The starting design is a nanobody modelled against the helices of a helix-turn-helix DNA binding domain protein. All structures and binding effects here are model predictions, and experiments might show something different.

The target: MPVRRSPWMNERAQLLVQYLAERHALVMTEEMARVHISGKLDMTAEFMGIGRQSAKMYINDDYVRRMADSFAGAVRDLQARSPRRGLRAVPDDD

The starting nanobody: QVQLVESGGGLVQAGGSLRLSCAASGFGVRVLMMGWYRQAPGKQRELVAAIDSDGLPIYADFVEGRFTISRGNAKNTVYLQMNSLSVEDTAVYYCATLPRRGGRRSPPYWGQGTQVTVSS

Predicted structure:
Amino acid sequence: MPVRRSPWMNERAQLLVQYLAERHALVMTEEMARVHISGKLDMTAEFMGIGRQSAKMYINDDYVRRMADSFAGAVRDLQARSPRRGLRAVPDDD
Amino acid sequence: QVQLVESGGGLVQAGGSLRLSCAASGFGVRVLMMGWYRQAPGKQRELVAAIDSDGLPIYADFVEGRFTISRGNAKNTVYLQMNSLSVEDTAVYYCATLPRRGGRRSPPYWGQGTQVTVSS
Repeated sequence: MPVRRSPWMNERAQLLVQYLAERHALVMTEEMARVHISGKLDMTAEFMGIGRQSAKMYINDDYVRRMADSFAGAVRDLQARSPRRGLRAVPDDD
Repeated sequence: QVQLVESGGGLVQAGGSLRLSCAASGFGVRVLMMGWYRQAPGKQRELVAAIDSDGLPIYADFVEGRFTISRGNAKNTVYLQMNSLSVEDTAVYYCATLPRRGGRRSPPYWGQGTQVTVSS
């Protein structure tokens, strides 16, 4: 099933992609960002026994920034332990 | 079968702190999300805080800034650090967990609860 392209989802997906690139020099597509955000929304809704629409209030901008930080930390941990296959970093033209 | 072991409740004066703990165990259980709900007398059970396997927390509006949920060193263990407590925080606090069984999500499981009483 394709991930919905609502204004709510578009804003969160764009923030995740932008924050990963700017803060962590990591590349994620908007499509993949929507998949990650949709997964967190579904899990939150299930945990609370509420609808997806109601769960949206918990997946706010601060949460998305924390998602990016957590994802980047996981990438760094994998690279430190087994550096052969990590996510492609945003090129540093410096 | 998931087992939840809760601890850390008790009596504390207003302005004080408590730390609640919850550990989930069970053969073959992977925990997707764990957290805390509370229920005061005459009120409905309400979310306090939850944290997923990636360490991403959520908080109800009334607790932001005063409480912190975190994962412990042991797997499937979470803590709720409760600071600046007031009489309105008096309630039974329930640990809840959302396990994944056989690649499918299950309904959340609830603990038996631990009493938190804040005296003025």

Residues are numbered sequentially along each chain, not by an antibody scheme. The nanobody surrounds target Phe47 with Met33 from CDR1, framework Tyr37, Ala50 from CDR2, and Ala96, Leu98 and Pro108 from CDR3. In CDR2, Asp52 and Asp54 form salt bridges with target Lys40, while Leu56, Pro57 and Ile58 cover a patch that includes target Tyr58, Tyr63 and Arg66. Each step mutates the best nanobody so far, the incumbent.

What happens when Leu98 in CDR3 changes to Met? Predicted affinity is higher, and the mutation is kept. Both side chains lie against target Glu46 and Phe47, and binder Asp54 loses a backbone hydrogen bond to target Ser70. Flexible methionine may fit more comfortably, but the contacts do not explain the gain.

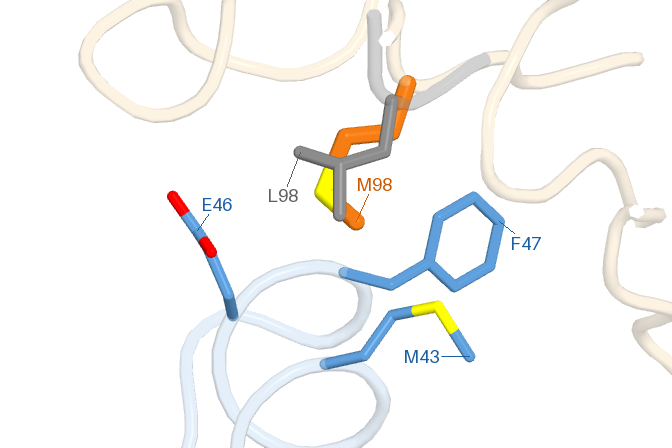
Leu98 to Met, with the old side chain in gray, the new one in orange, and target Met43, Glu46 and Phe47 in blue. Here and below, any dashes link polar atoms that lie close in one sampled model; the description keeps to bonds found in a majority of the models.

How does Leu56 to Gly in CDR2 fare? It is predicted to diminish binding sharply. Leucine touches target Lys40, Tyr63, Arg66 and Met67, whereas the variant has no reliable placement. Glycine probably leaves that space empty and loosens the loop.

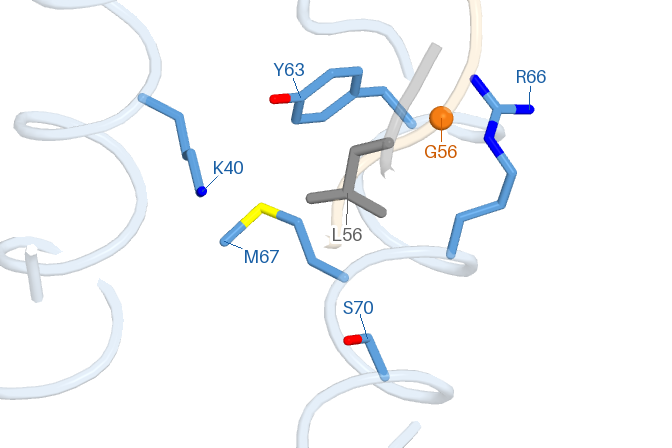
Leu56 to Gly, among target Lys40, Tyr63, Arg66, Met67 and Ser70.

What about Met33 to His in CDR1? This is computed to be very unfavorable. Methionine rests on target Phe47, and with histidine the binding arrangement becomes uncertain. A rigid, polar ring may be a poor substitute for a pliable nonpolar chain.

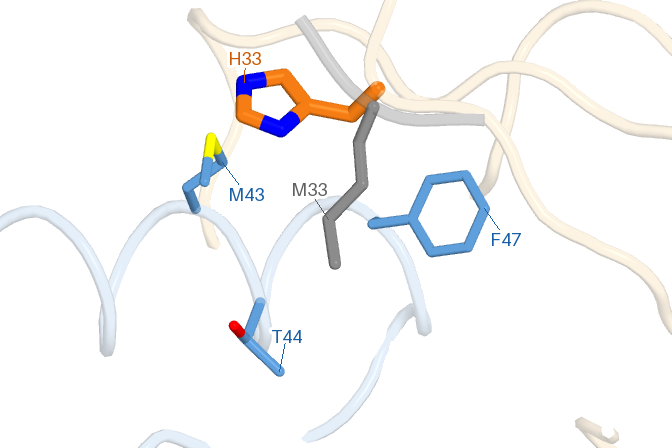
Met33 to His, overlaid on the incumbent's pose, with target Met43, Thr44 and Phe47.

What comes of pairing Ala50 to Tyr in CDR2 with Arg105 to Asn in CDR3? The pair is expected to hurt badly. Alanine sits against target Phe47 and arginine only grazes target Glu46, but the variant cannot be placed with confidence. Crowding by tyrosine is plausible, though neither mutation is tested alone.

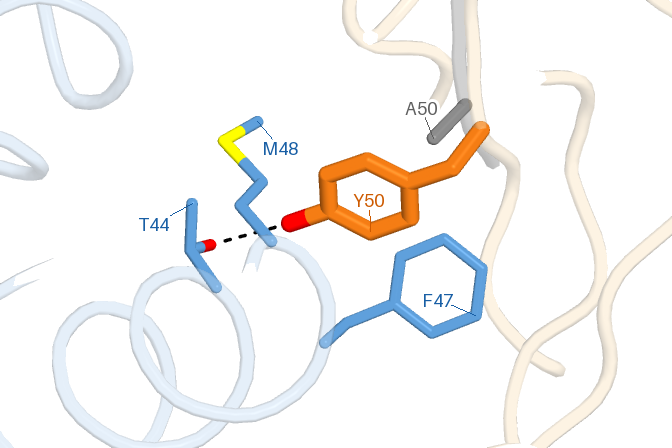
Ala50 to Tyr, beside target Thr44, Phe47 and Met48.

And Asp54 to Met with Ile58 to His, both in CDR2? Predicted affinity is far lower. The step removes a charged partner of target Lys40 and a nonpolar neighbor of target Tyr58 and Tyr63. No dependable complex emerges, and either loss could be responsible.

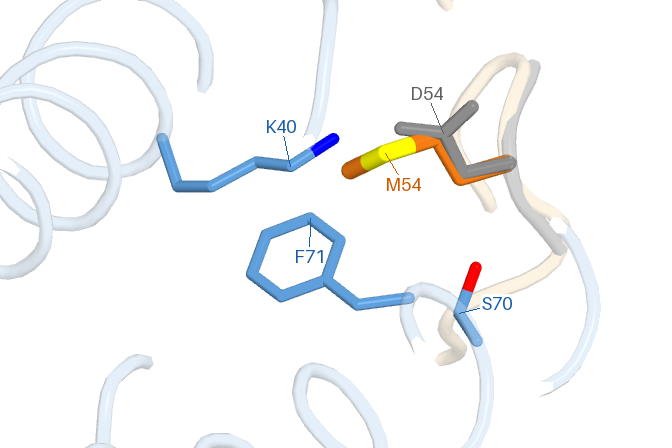
Asp54 to Met, overlaid on the incumbent's pose, with target Lys40, Ser70 and Phe71.

How does the same loop take Asp52 to Met and Pro57 to Val? Together they are predicted to destabilize the complex greatly, leaving its geometry unclear. In the incumbent, aspartate pairs with target Lys40 and touches Met43, while proline leans on target Arg66. Losing the charge, proline's rigidity, or both may be the cause.

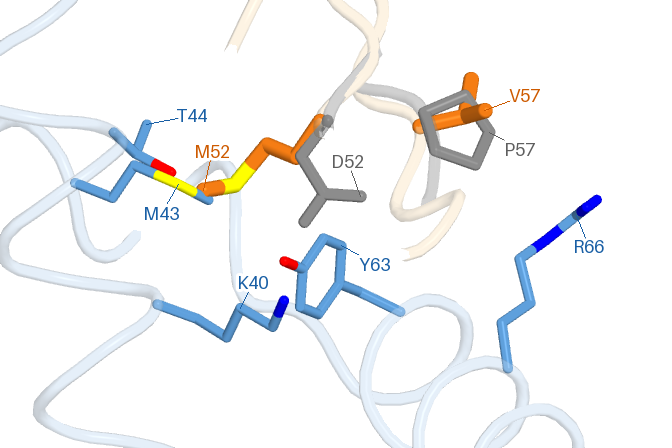
Asp52 to Met and Pro57 to Val, overlaid on the incumbent's pose, with target Lys40, Met43, Thr44, Tyr63 and Arg66.

What follows from Ala50 to Met plus Arg104 to His in CDR3? The combination is computed to be unfavorable. Methionine reaches beyond target Phe47 to Thr44 and Met48, while histidine gives up arginine's faint touch on target Glu46. Binder Asp52 gains a hydrogen bond to target Tyr63, but binder Leu56 leaves target Lys40. The added bulk may shift CDR2, offsetting the new contacts.

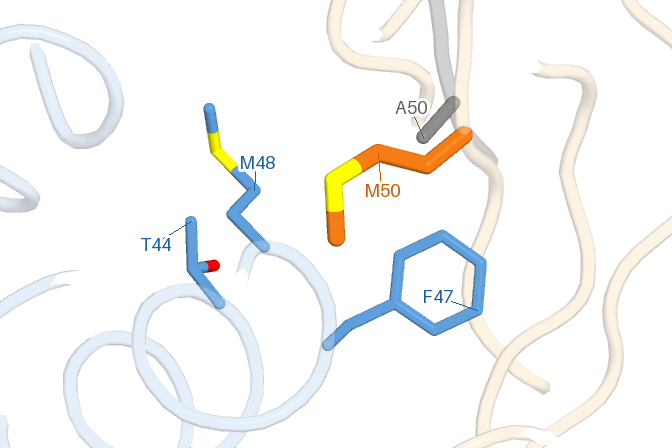
Ala50 to Met, beside target Thr44, Phe47 and Met48.

What does Leu56 to Asn do? It is expected to hurt severely. Leucine's seat among target Lys40, Tyr63, Arg66 and Met67 gives way to an uncertain fit. Asparagine is similar in size but polar, which suggests that this site needs nonpolar surface as well as volume.

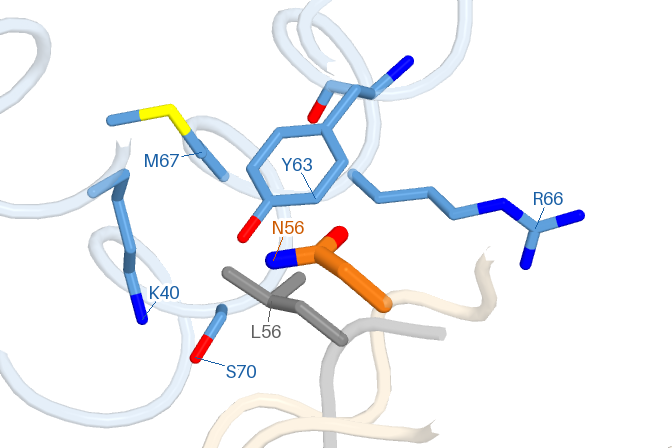
Leu56 to Asn, among target Lys40, Tyr63, Arg66, Met67 and Ser70.

Where does Pro108 to Val in CDR3 lead? It is predicted to boost binding, and it joins Met98 in the incumbent. Proline only brushes target Phe47, whereas valine settles against the ring. Binder Ser106 also gains a backbone hydrogen bond to target Glu46, perhaps because removing proline lets the loop adjust.

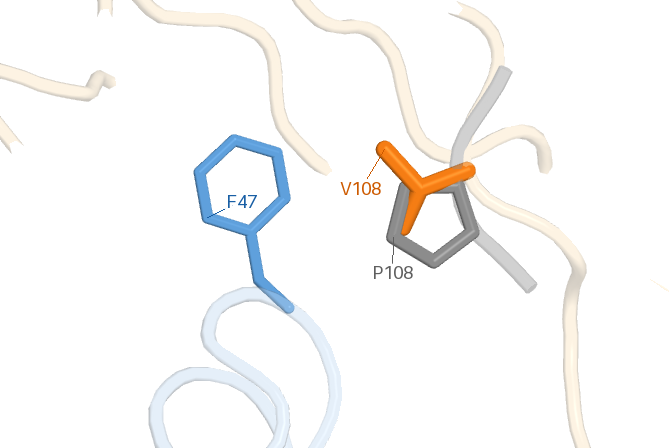
Pro108 to Val, next to target Phe47.

What if Leu56 goes to Ile while Met98 returns to Leu? Predicted affinity is essentially unchanged, so the incumbent stays. Isoleucine holds target Tyr63, Arg66 and Met67 but misses Lys40, and Leu98 keeps methionine's partners. Elsewhere, binder Asp52 hydrogen bonds to target Tyr63, binder Ile58 reaches target Met48, and the Ser106 backbone bond disappears. Isoleucine seems tolerated, although the two mutations could mask each other.

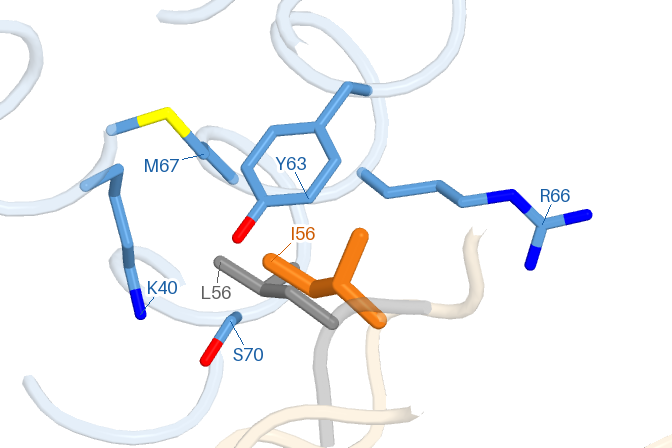
Leu56 to Ile, among target Lys40, Tyr63, Arg66, Met67 and Ser70.

How does Leu56 to Gly behave now that Val108 is present? Again it is computed to be strongly unfavorable, with no trustworthy binding geometry. The revised CDR3 apparently cannot make up for leucine's contacts with target Lys40, Tyr63, Arg66 and Met67.

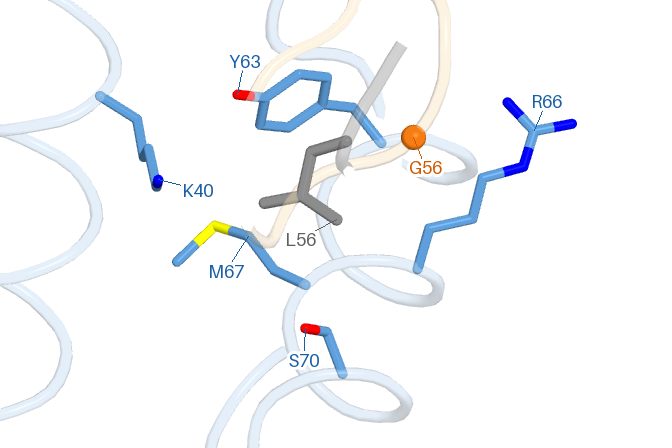
Leu56 to Gly in the Val108 design, with target Lys40, Tyr63, Arg66, Met67 and Ser70.

What about Ala50 to Thr together with Leu56 to Phe? Predicted affinity is much lower. Both side chains grow, one beside target Phe47 and the other in the patch around target Tyr63, and the nanobody finds no convincing position. Either site might be overfilled.

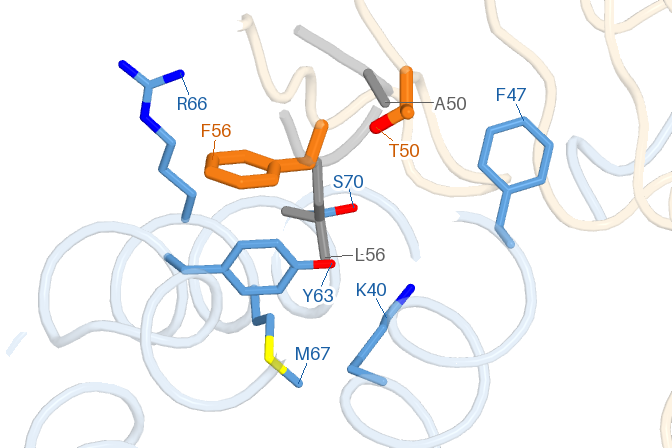
Leu56 to Phe and Ala50 to Thr, with target Lys40, Phe47, Tyr63, Arg66, Met67 and Ser70.

How does CDR3 respond to Ser106 to Pro and Pro107 to Ala? This step is predicted to diminish binding. Pro106 touches target Glu46 without serine's backbone hydrogen bond, and position 107 has no lasting target contact before or after. Proline lacks a backbone NH, which may explain the loss, though altered loop shape could also matter.

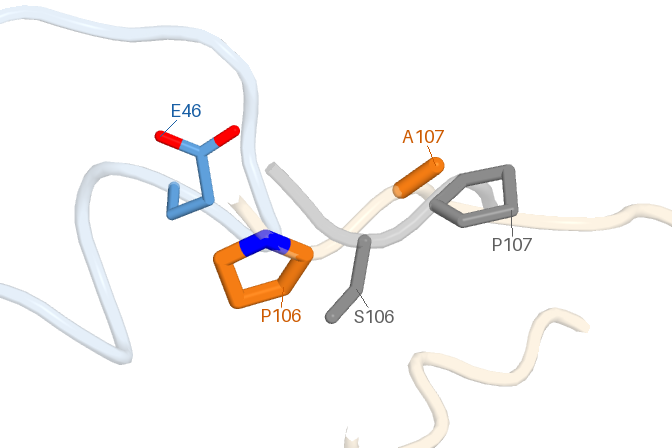
Ser106 to Pro and Pro107 to Ala, with target Glu46.

What is the effect of Met34 to Ile in CDR1 with Pro57 to Glu? The pair is expected to hurt. Position 34 only skims target Phe47 either way, while glutamate trades proline's packing for a backbone hydrogen bond to target Arg66, with no salt bridge despite their opposite charges. At target Glu46, binder Arg105 gains contact and Ser106 loses its backbone bond. These exchanges point to no single cause.

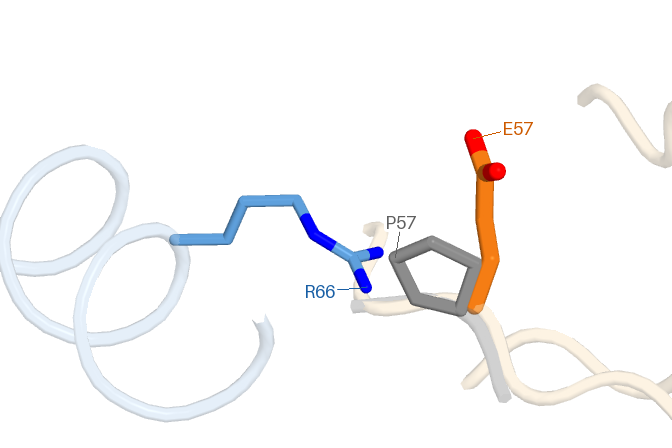
Pro57 to Glu, next to target Arg66.

And Pro57 to Thr with Ala96 to Lys in CDR3? They are predicted to stabilize the complex, and both carry forward. Threonine replaces proline's packing on target Arg66 with hydrogen bonding, through the backbone and beyond it. Lysine keeps alanine's contact with target Phe47 and also hydrogen bonds to that residue's backbone. Binder Arg101 now lies against target Glu46 in a salt bridge, and Ser106 swaps its backbone bond there for another hydrogen bond. This polar network probably helps, but neither mutation can take sole credit.

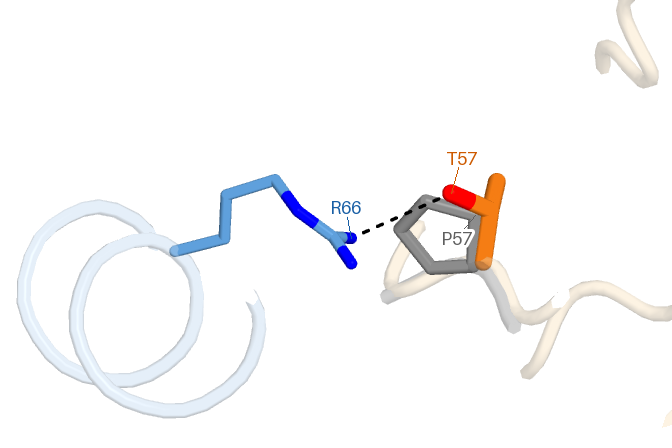
Pro57 to Thr, next to target Arg66.

What does Lys96 to Asn change? Predicted affinity is lower, so lysine stays. Asparagine still touches target Phe47 but loses the bond to its backbone, probably for lack of reach. Binder Ile58 and Val108 gain packing, while Leu32, Tyr37 and Arg101 lose it. This favors lysine over asparagine without settling how much it adds over alanine.

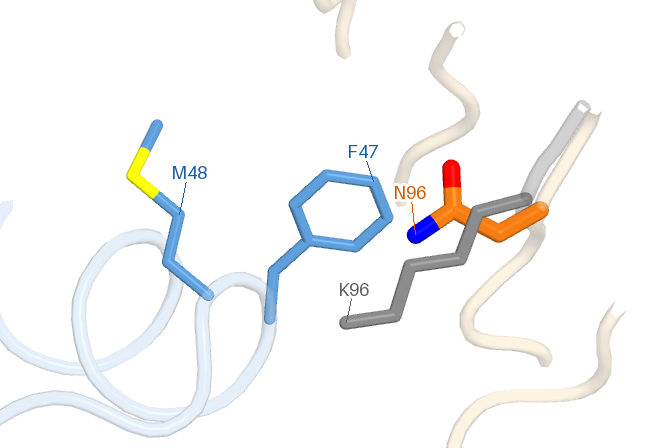
Lys96 to Asn, beside target Phe47 and Met48.

The best design overall combines Pro57 to Thr, Ala96 to Lys, Leu98 to Met and Pro108 to Val, and its predicted affinity is far higher than that of the starting nanobody.

Its sequence: QVQLVESGGGLVQAGGSLRLSCAASGFGVRVLMMGWYRQAPGKQRELVAAIDSDGLTIYADFVEGRFTISRGNAKNTVYLQMNSLSVEDTAVYYCKTMPRRGGRRSPVYWGQGTQVTVSS

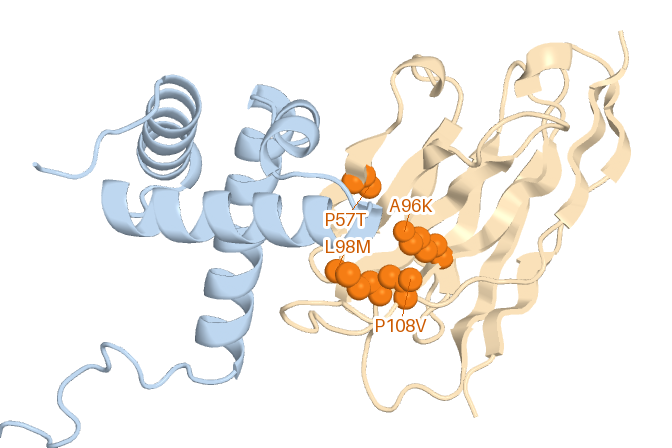
The final complex, with the target in pale blue, the nanobody in pale orange, and side chains that differ from the start as orange spheres.

For this target, the predictions favor a largely nonpolar collar around its Phe47, built from binder Met33, Tyr37, Ala50 and Met98, with a long Lys96 reaching the target backbone. Valine is favored over proline at binder position 108, although its contact with the ring does not persist in the final model. The patch around target Tyr63 and Met67 calls for a medium, branched nonpolar residue at binder position 56, leucine or possibly isoleucine. Polar partners complete the interface: Asp52 and Asp54 for target Lys40, Thr57 for target Arg66, and Arg101 and Ser106 for target Glu46.

The clearest binder residues to avoid, by prediction, are glycine or asparagine at 56, histidine at 33 and, less severely, asparagine at 96. Paired mutations give weaker evidence, but they favor keeping position 50 small, 52 and 54 acidic, 58 nonpolar and 106 free of proline.